Side-chain changes in a minibinder against a Methanothrix PqqD family protein

The site on this PqqD family protein from Methanothrix poses a mixed chemical problem. Its strands and loops place hydrophobic side chains beside charged groups of both signs, so a partner must cover nonpolar surface while accommodating the nearby charges. The binder has 91 residues and meets the site with helices 1 and 4.

Target sequence: MDTKETIHKCSNIKRRDTGSHLILFSLDTGMLLEFNFTAKFIWDICDGRTVEDIQALYAQEFEIGMDDAKSDVEDIIQILKTKGYVS

Starting binder: QKRKKKEIIYFFIFLYDFAAEQGSLTEDSLNQLENVIDELENISEEEFEENIDEYIKLMFFFFRLSMKNADKENKKEYEVLFKAFIKLIKQ

The predicted pose of the binder on its target:
Amino acid sequence: MDTKETIHKCSNIKRRDTGSHLILFSLDTGMLLEFNFTAKFIWDICDGRTVEDIQALYAQEFEIGMDDAKSDVEDIIQILKTKGYVS
Amino acid sequence: QKRKKKEIIYFFIFLYDFAAEQGSLTEDSLNQLENVIDELENISEEEFEENIDEYIKLMFFFFRLSMKNADKENKKEYEVLFKAFIKLIKQ
Repeated sequence: MDTKETIHKCSNIKRRDTGSHLILFSLDTGMLLEFNFTAKFIWDICDGRTVEDIQALYAQEFEIGMDDAKSDVEDIIQILKTKGYVS
Repeated sequence: QKRKKKEIIYFFIFLYDFAAEQGSLTEDSLNQLENVIDELENISEEEFEENIDEYIKLMFFFFRLSMKNADKENKKEYEVLFKAFIKLIKQ
């Protein structure tokens, strides 16, 4: 994954925070996605940021090494891209 | 089946949010919908499974009521939500 790539939230995503989870509904795909707290963090900060910047913020937030943050963020970003939530 | 109950709750929540945001349901109807959501969040999996057809009927009822009152541009959002719900209950 190109870490210099800037991530953009897709339009037409409806958001509801239930307190314990974040849930998204895509009006473009009809897909509902439930987010755990790490994916919720990425969703809340990703718009207009490079993958590299997201990885740094994630590592800082969760107090983990950059290798682990890189892996987690790349996995989550790839899911969000594949399911049509980010570009 | 346990995942289905949670997803059905989420569809009721989004229907509530769409209707509240768009003014497609009266306050009384929104309160009724909220009560259904509260009930679903508090019943057992066994009780849900015994009554799943009734909750599906309630979703259809509130969906049709919301669609009846929706503006032309908002009807598309309800259609996407409803098609996604139909997919869920068919699997």

All structures and binding effects here are computed, not measured, with a model scoring each interface. Every round mutates the best binder so far, called the reference, and is compared with it.

Round 1. I13M alters a helix 1 isoleucine that rests against target Arg16. The predicted effect is positive, and the variant becomes the reference. Met13 keeps that contact and adds a backbone hydrogen bond to Arg16. A flexible, unbranched chain may fit better along the arginine's aliphatic stem.

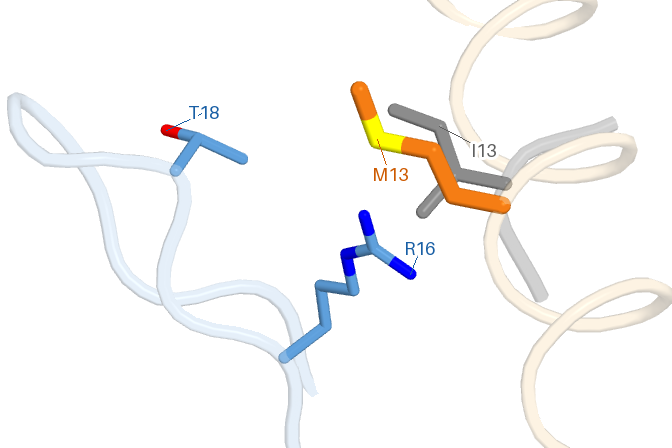
I13M beside target Arg16 and Thr18, with the old side chain gray, the new one orange and target residues blue. Dashes in these pictures mark polar contacts in a single prediction; only those that persist from model to model count as bonds in the text.

Round 2. F11N+D17N replaces binder Phe11, which touches target Leu32, and Asp17, which forms a salt bridge with target Arg16. The pair is far inferior by the score. No reliable complex is predicted, and the loss of nonpolar surface, negative charge or both could be responsible.

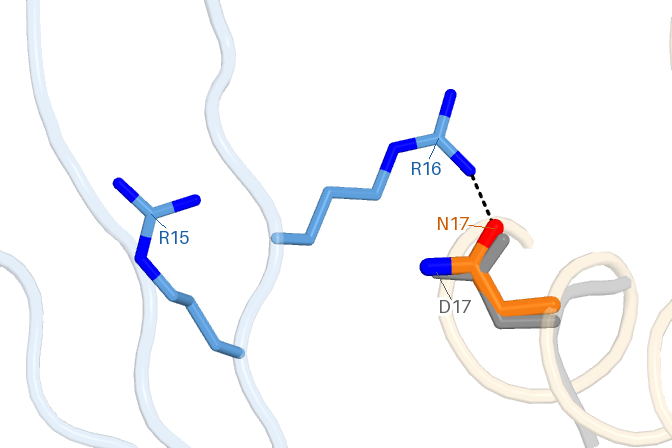
D17N with target Arg15 and Arg16.

Round 3. E77N+L81Y changes helix 4, where Glu77 lies against target Leu27 and Leu81 against target Phe25. The predicted effect is negative, so the reference stands. Both new residues keep these partners, but binder Val80 loses Phe25, suggesting that the pair disturbs the packing around that ring.

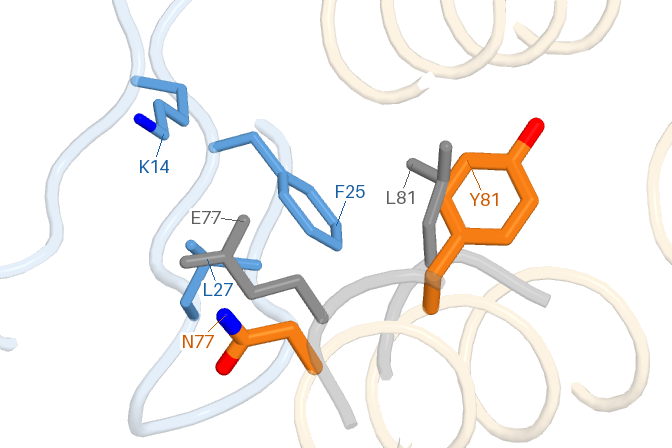
E77N+L81Y with target Lys14, Phe25 and Leu27.

Round 4. F11Y+F14L exchanges two helix 1 rings: Phe11 contacts target Leu32, while Phe14 spans target Lys14, Arg15, Arg16, Ile23, Leu24, Phe25 and Leu32. Superior by the score, this variant is the new reference. Tyr11 retains Leu32, Leu14 touches only Phe25, and binder Met13 loses its backbone hydrogen bond. The contacts do not explain the gain, and neither mutation can be credited alone.

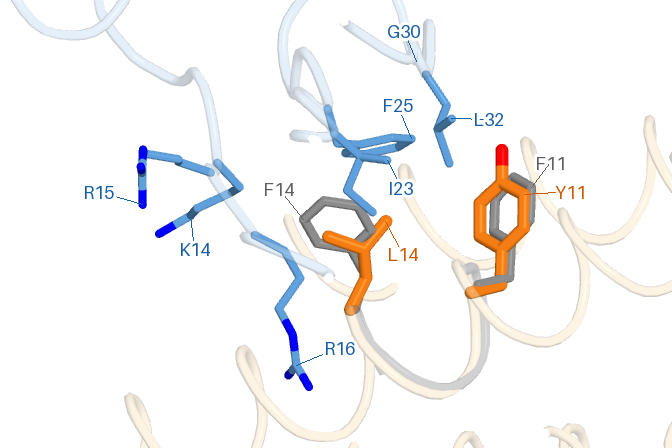
F11Y+F14L with target Lys14, Arg16, Ile23, Phe25 and Leu32 among the residues drawn.

Round 5. M13F+D17W puts aromatic rings in place of binder Met13, now touching target Arg16 and Thr18, and Asp17, the salt-bridge partner of Arg16. A large negative effect is predicted. The model cannot place the binder with confidence, perhaps because the rings crowd the arginine or because its countercharge is gone.

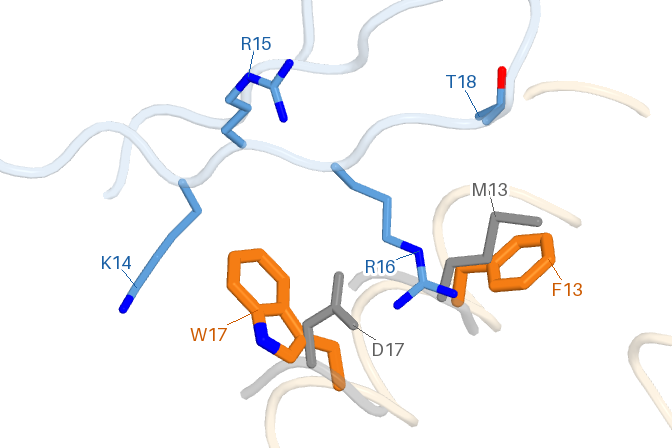
M13F+D17W with target Lys14, Arg15, Arg16 and Thr18.

Round 6. In Y10L+E21P, the outgoing Tyr10 contacts target Thr18, Ile23, Leu32 and Glu34 and hydrogen-bonds to Glu34, while Glu21 pairs with target Lys14. The variant is much inferior by the score. Leu10 reaches only Ile23 and Leu32, and Pro21 has no stable partner, although binder Glu77 takes up a salt bridge with Lys14. The lost polar contacts probably matter, and proline may also distort helix 1.

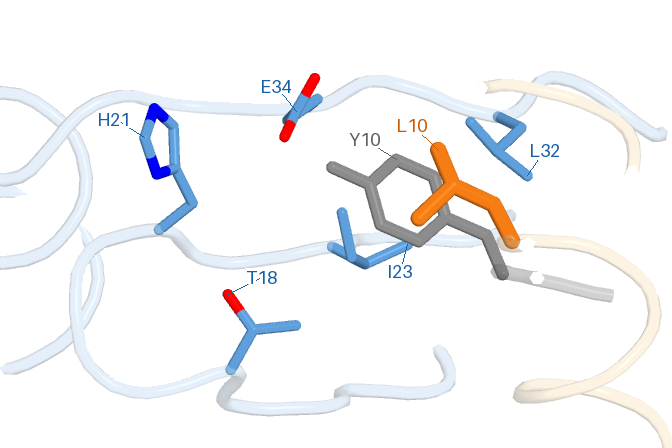
Y10L with target Thr18, His21, Ile23, Leu32 and Glu34.

Round 7. K6R+F18M substitutes binder Lys6, salt-bridged to target Glu34, and Phe18, which sits against target Lys14 and Leu27. The predicted effect is neutral, and the reference is kept. Arg6 preserves the bridge, while Met18 holds Lys14 but releases Leu27. Binder Glu77 gains a bridge to Lys14, so small gains and losses may cancel.

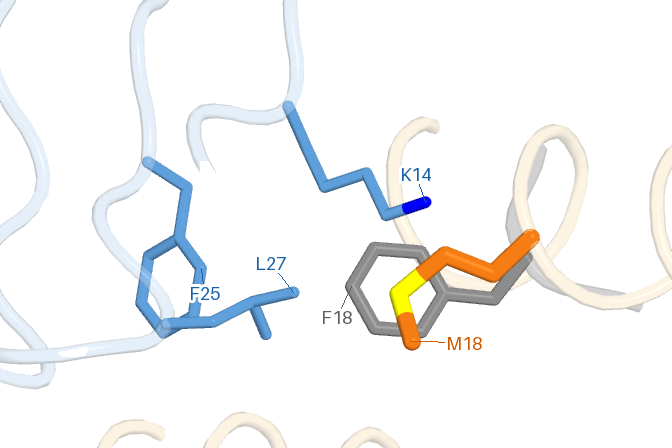
F18M with target Lys14, Phe25 and Leu27.

Round 8. M13Q introduces an amide where binder Met13 meets target Arg16 and Thr18. By the score, the result is far inferior. Gln13 still touches Arg16 and makes a backbone hydrogen bond to it, but loses Thr18. Since the two side chains are similar in length, this position appears to need nonpolar character more than that hydrogen bond.

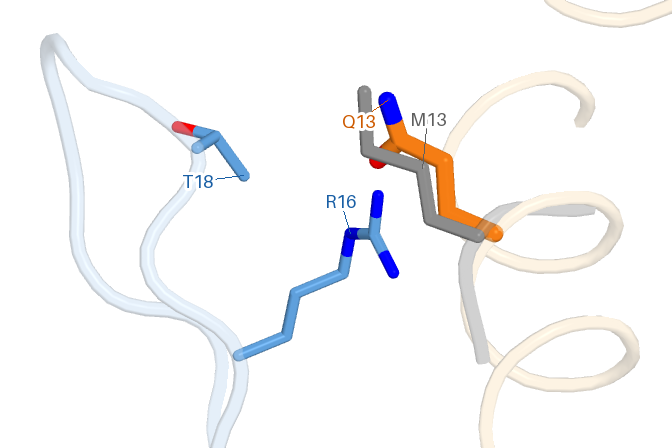
M13Q with target Arg16 and Thr18.

Round 9. Y10H+F18H places histidines at binder Tyr10, which covers target Thr18, Ile23 and Leu32 and bonds to Glu34, and at Phe18, which contacts target Lys14 and Leu27. The predicted effect is strongly negative. No dependable binding arrangement emerges; the smaller, more polar rings may cover the hydrophobic surface poorly.

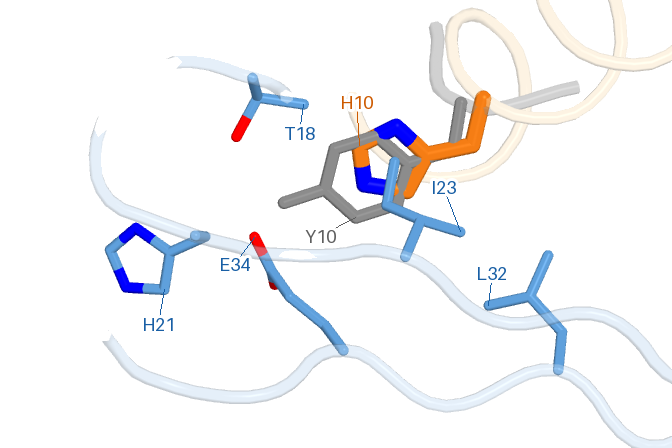
Y10H with target Thr18, His21, Ile23, Leu32 and Glu34.

Round 10. M13L+D28E changes binder Met13, against target Arg16 and Thr18, and Asp28 of helix 2, which has no lasting target contact. The score is essentially unchanged, and the reference remains. Leu13 touches Arg16 alone, and Glu28 stays off the interface. Leucine, like glutamine, gives up Thr18, so its apparent tolerance points again to hydrophobicity.

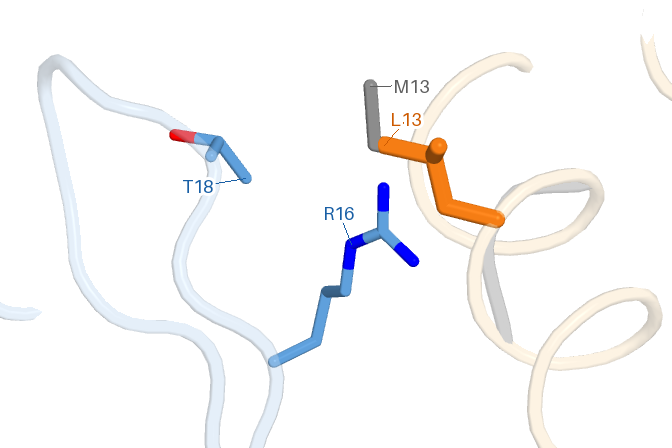
M13L with target Arg16 and Thr18.

Round 11. F18W+E21K enlarges binder Phe18, next to target Lys14 and Leu27, and reverses the charge of Glu21, which pairs with that lysine. The predicted effect is negative and large. Trp18 adds target Phe25 to its contacts and binder Glu77 bridges to Lys14, but Lys21 finds no steady partner. Repulsion between the lysines is a plausible cause, though the bulk of tryptophan may contribute.

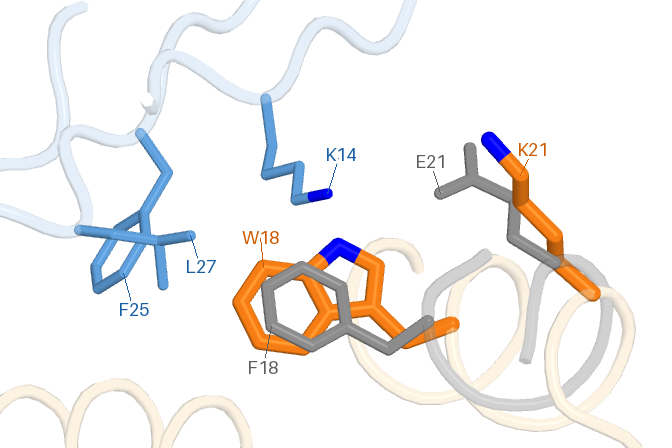
F18W+E21K with target Lys14, Phe25 and Leu27.

Round 12. D17Q neutralizes the binder aspartate that rests on target Arg16 and forms a salt bridge with it. This single mutation is far inferior by the score. Gln17 still touches Arg16 and hydrogen-bonds to the backbone of target Arg15, and binder Met13 regains its backbone bond. These neutral interactions apparently cannot replace the ion pair, which may also help explain rounds 2 and 5.

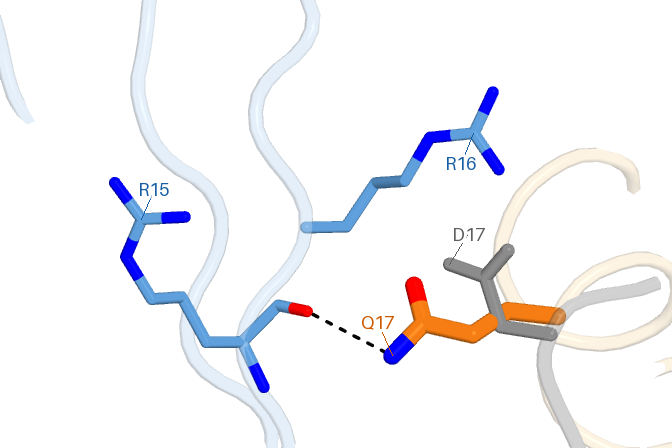
D17Q with target Arg15 and Arg16.

Round 13. Y10V+D17Q removes both the contacts of binder Tyr10 with target Thr18, Ile23, Leu32 and Glu34 and the bridge from Asp17 to target Arg16. The predicted effect is again strongly negative. The binder's placement is now uncertain, unlike with D17Q alone, which hints that the short valine costs further anchoring.

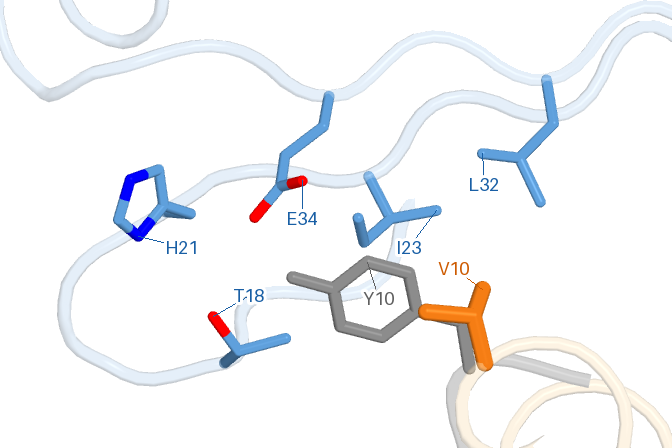
Y10V with target Thr18, His21, Ile23, Leu32 and Glu34.

Round 14. A84K lengthens a helix 4 alanine that lies against target Phe25. The variant proves markedly inferior by the score. Lys84 contacts Phe25 and target Gly30, but forms no salt bridge. A long, charged chain probably fits poorly where the helix approaches the target so closely.

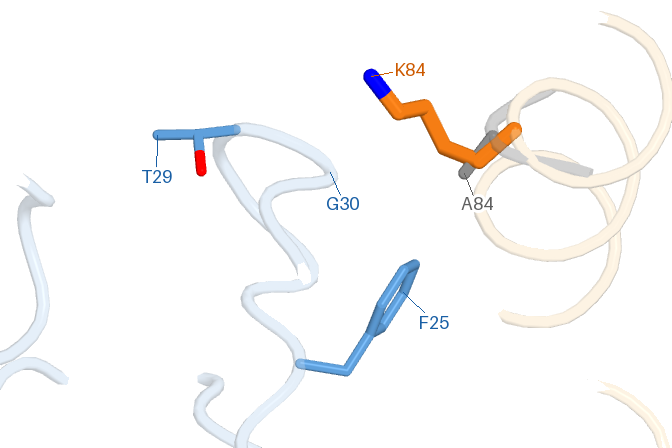
A84K with target Phe25, Thr29 and Gly30.

Round 15. L14F+L81F converts two binder leucines, both touching target Phe25, to phenylalanine. The model predicts a large negative effect. Phe14 reaches target Lys14, Arg16, Ile23, Phe25 and Leu32, yet Phe81 only grazes Phe25. Binder Tyr10 loses target Thr18 and Phe18 loses target Leu27, despite small gains elsewhere. As in rounds 3 and 4, the version with leucine fares better, possibly because extra rings crowd Phe25, although neither position is tested alone.

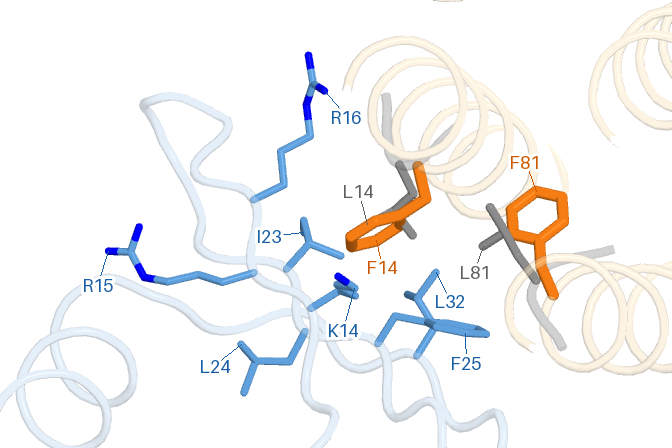
L14F+L81F with target Lys14, Arg16, Ile23, Phe25 and Leu32 among the residues drawn.

Round 16. K6R+E7R replaces binder Lys6, which pairs with target Glu34, and Glu7, which has no persistent target contact. The predicted effect is positive, and both mutations enter the reference. Arg6 maintains the salt bridge, while Arg7 brushes target Leu32 and Glu34. Exchanging an acid for a base near Glu34 may improve the electrostatics. K6R was part of a neutral pair in round 7, which points toward E7R without isolating it.

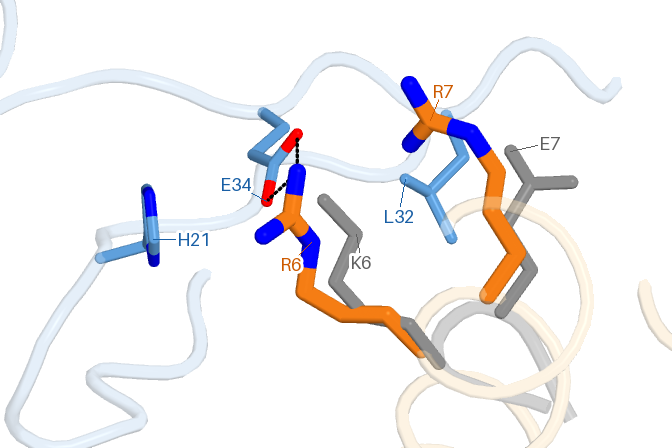
K6R+E7R with target His21, Leu32 and Glu34.

The best design overall carries K6R+E7R+F11Y+I13M+F14L. It is far superior to the starting binder by the score, and its interface is modelled with confidence.

Final binder: QKRKKRRIIYYFMLLYDFAAEQGSLTEDSLNQLENVIDELENISEEEFEENIDEYIKLMFFFFRLSMKNADKENKKEYEVLFKAFIKLIKQ

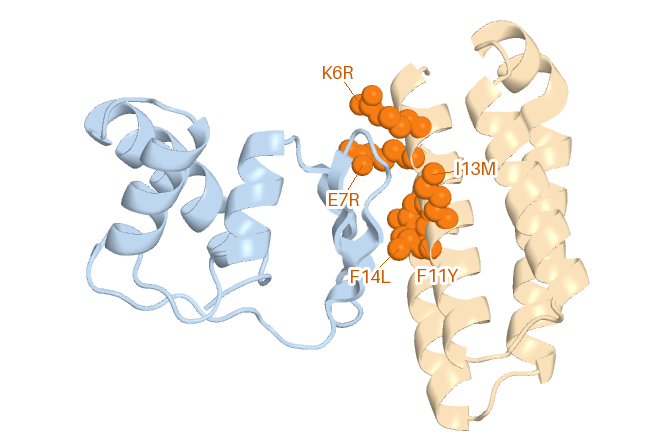
The final complex, with the target pale blue, the binder pale orange and side chains that differ from the start as orange spheres.

The predictions favor a hydrophobic center flanked by matched charges. On the binder, Asp17 should pair with target Arg16, the best-supported charge requirement, with Glu21 facing target Lys14 and a basic residue at position 6 facing target Glu34, perhaps aided by Arg7. Binder Tyr10 both covers target Ile23 and Leu32 and hydrogen-bonds to Glu34, and every variant replacing it fares much worse, though always alongside another mutation. Position 13 suits methionine, or apparently leucine, against target Arg16.

Around target Phe25, the favored binder residues are Tyr11, Leu14, Val80, Leu81 and a small Ala84, while Phe18 and Glu77 meet target Leu27. The predictions argue against neutralizing position 17 or placing glutamine at 13 or lysine at 84, and less directly against proline or lysine at 21 and aromatic rings at 14 and 81. Added contacts alone do not ensure stronger predicted binding at this site.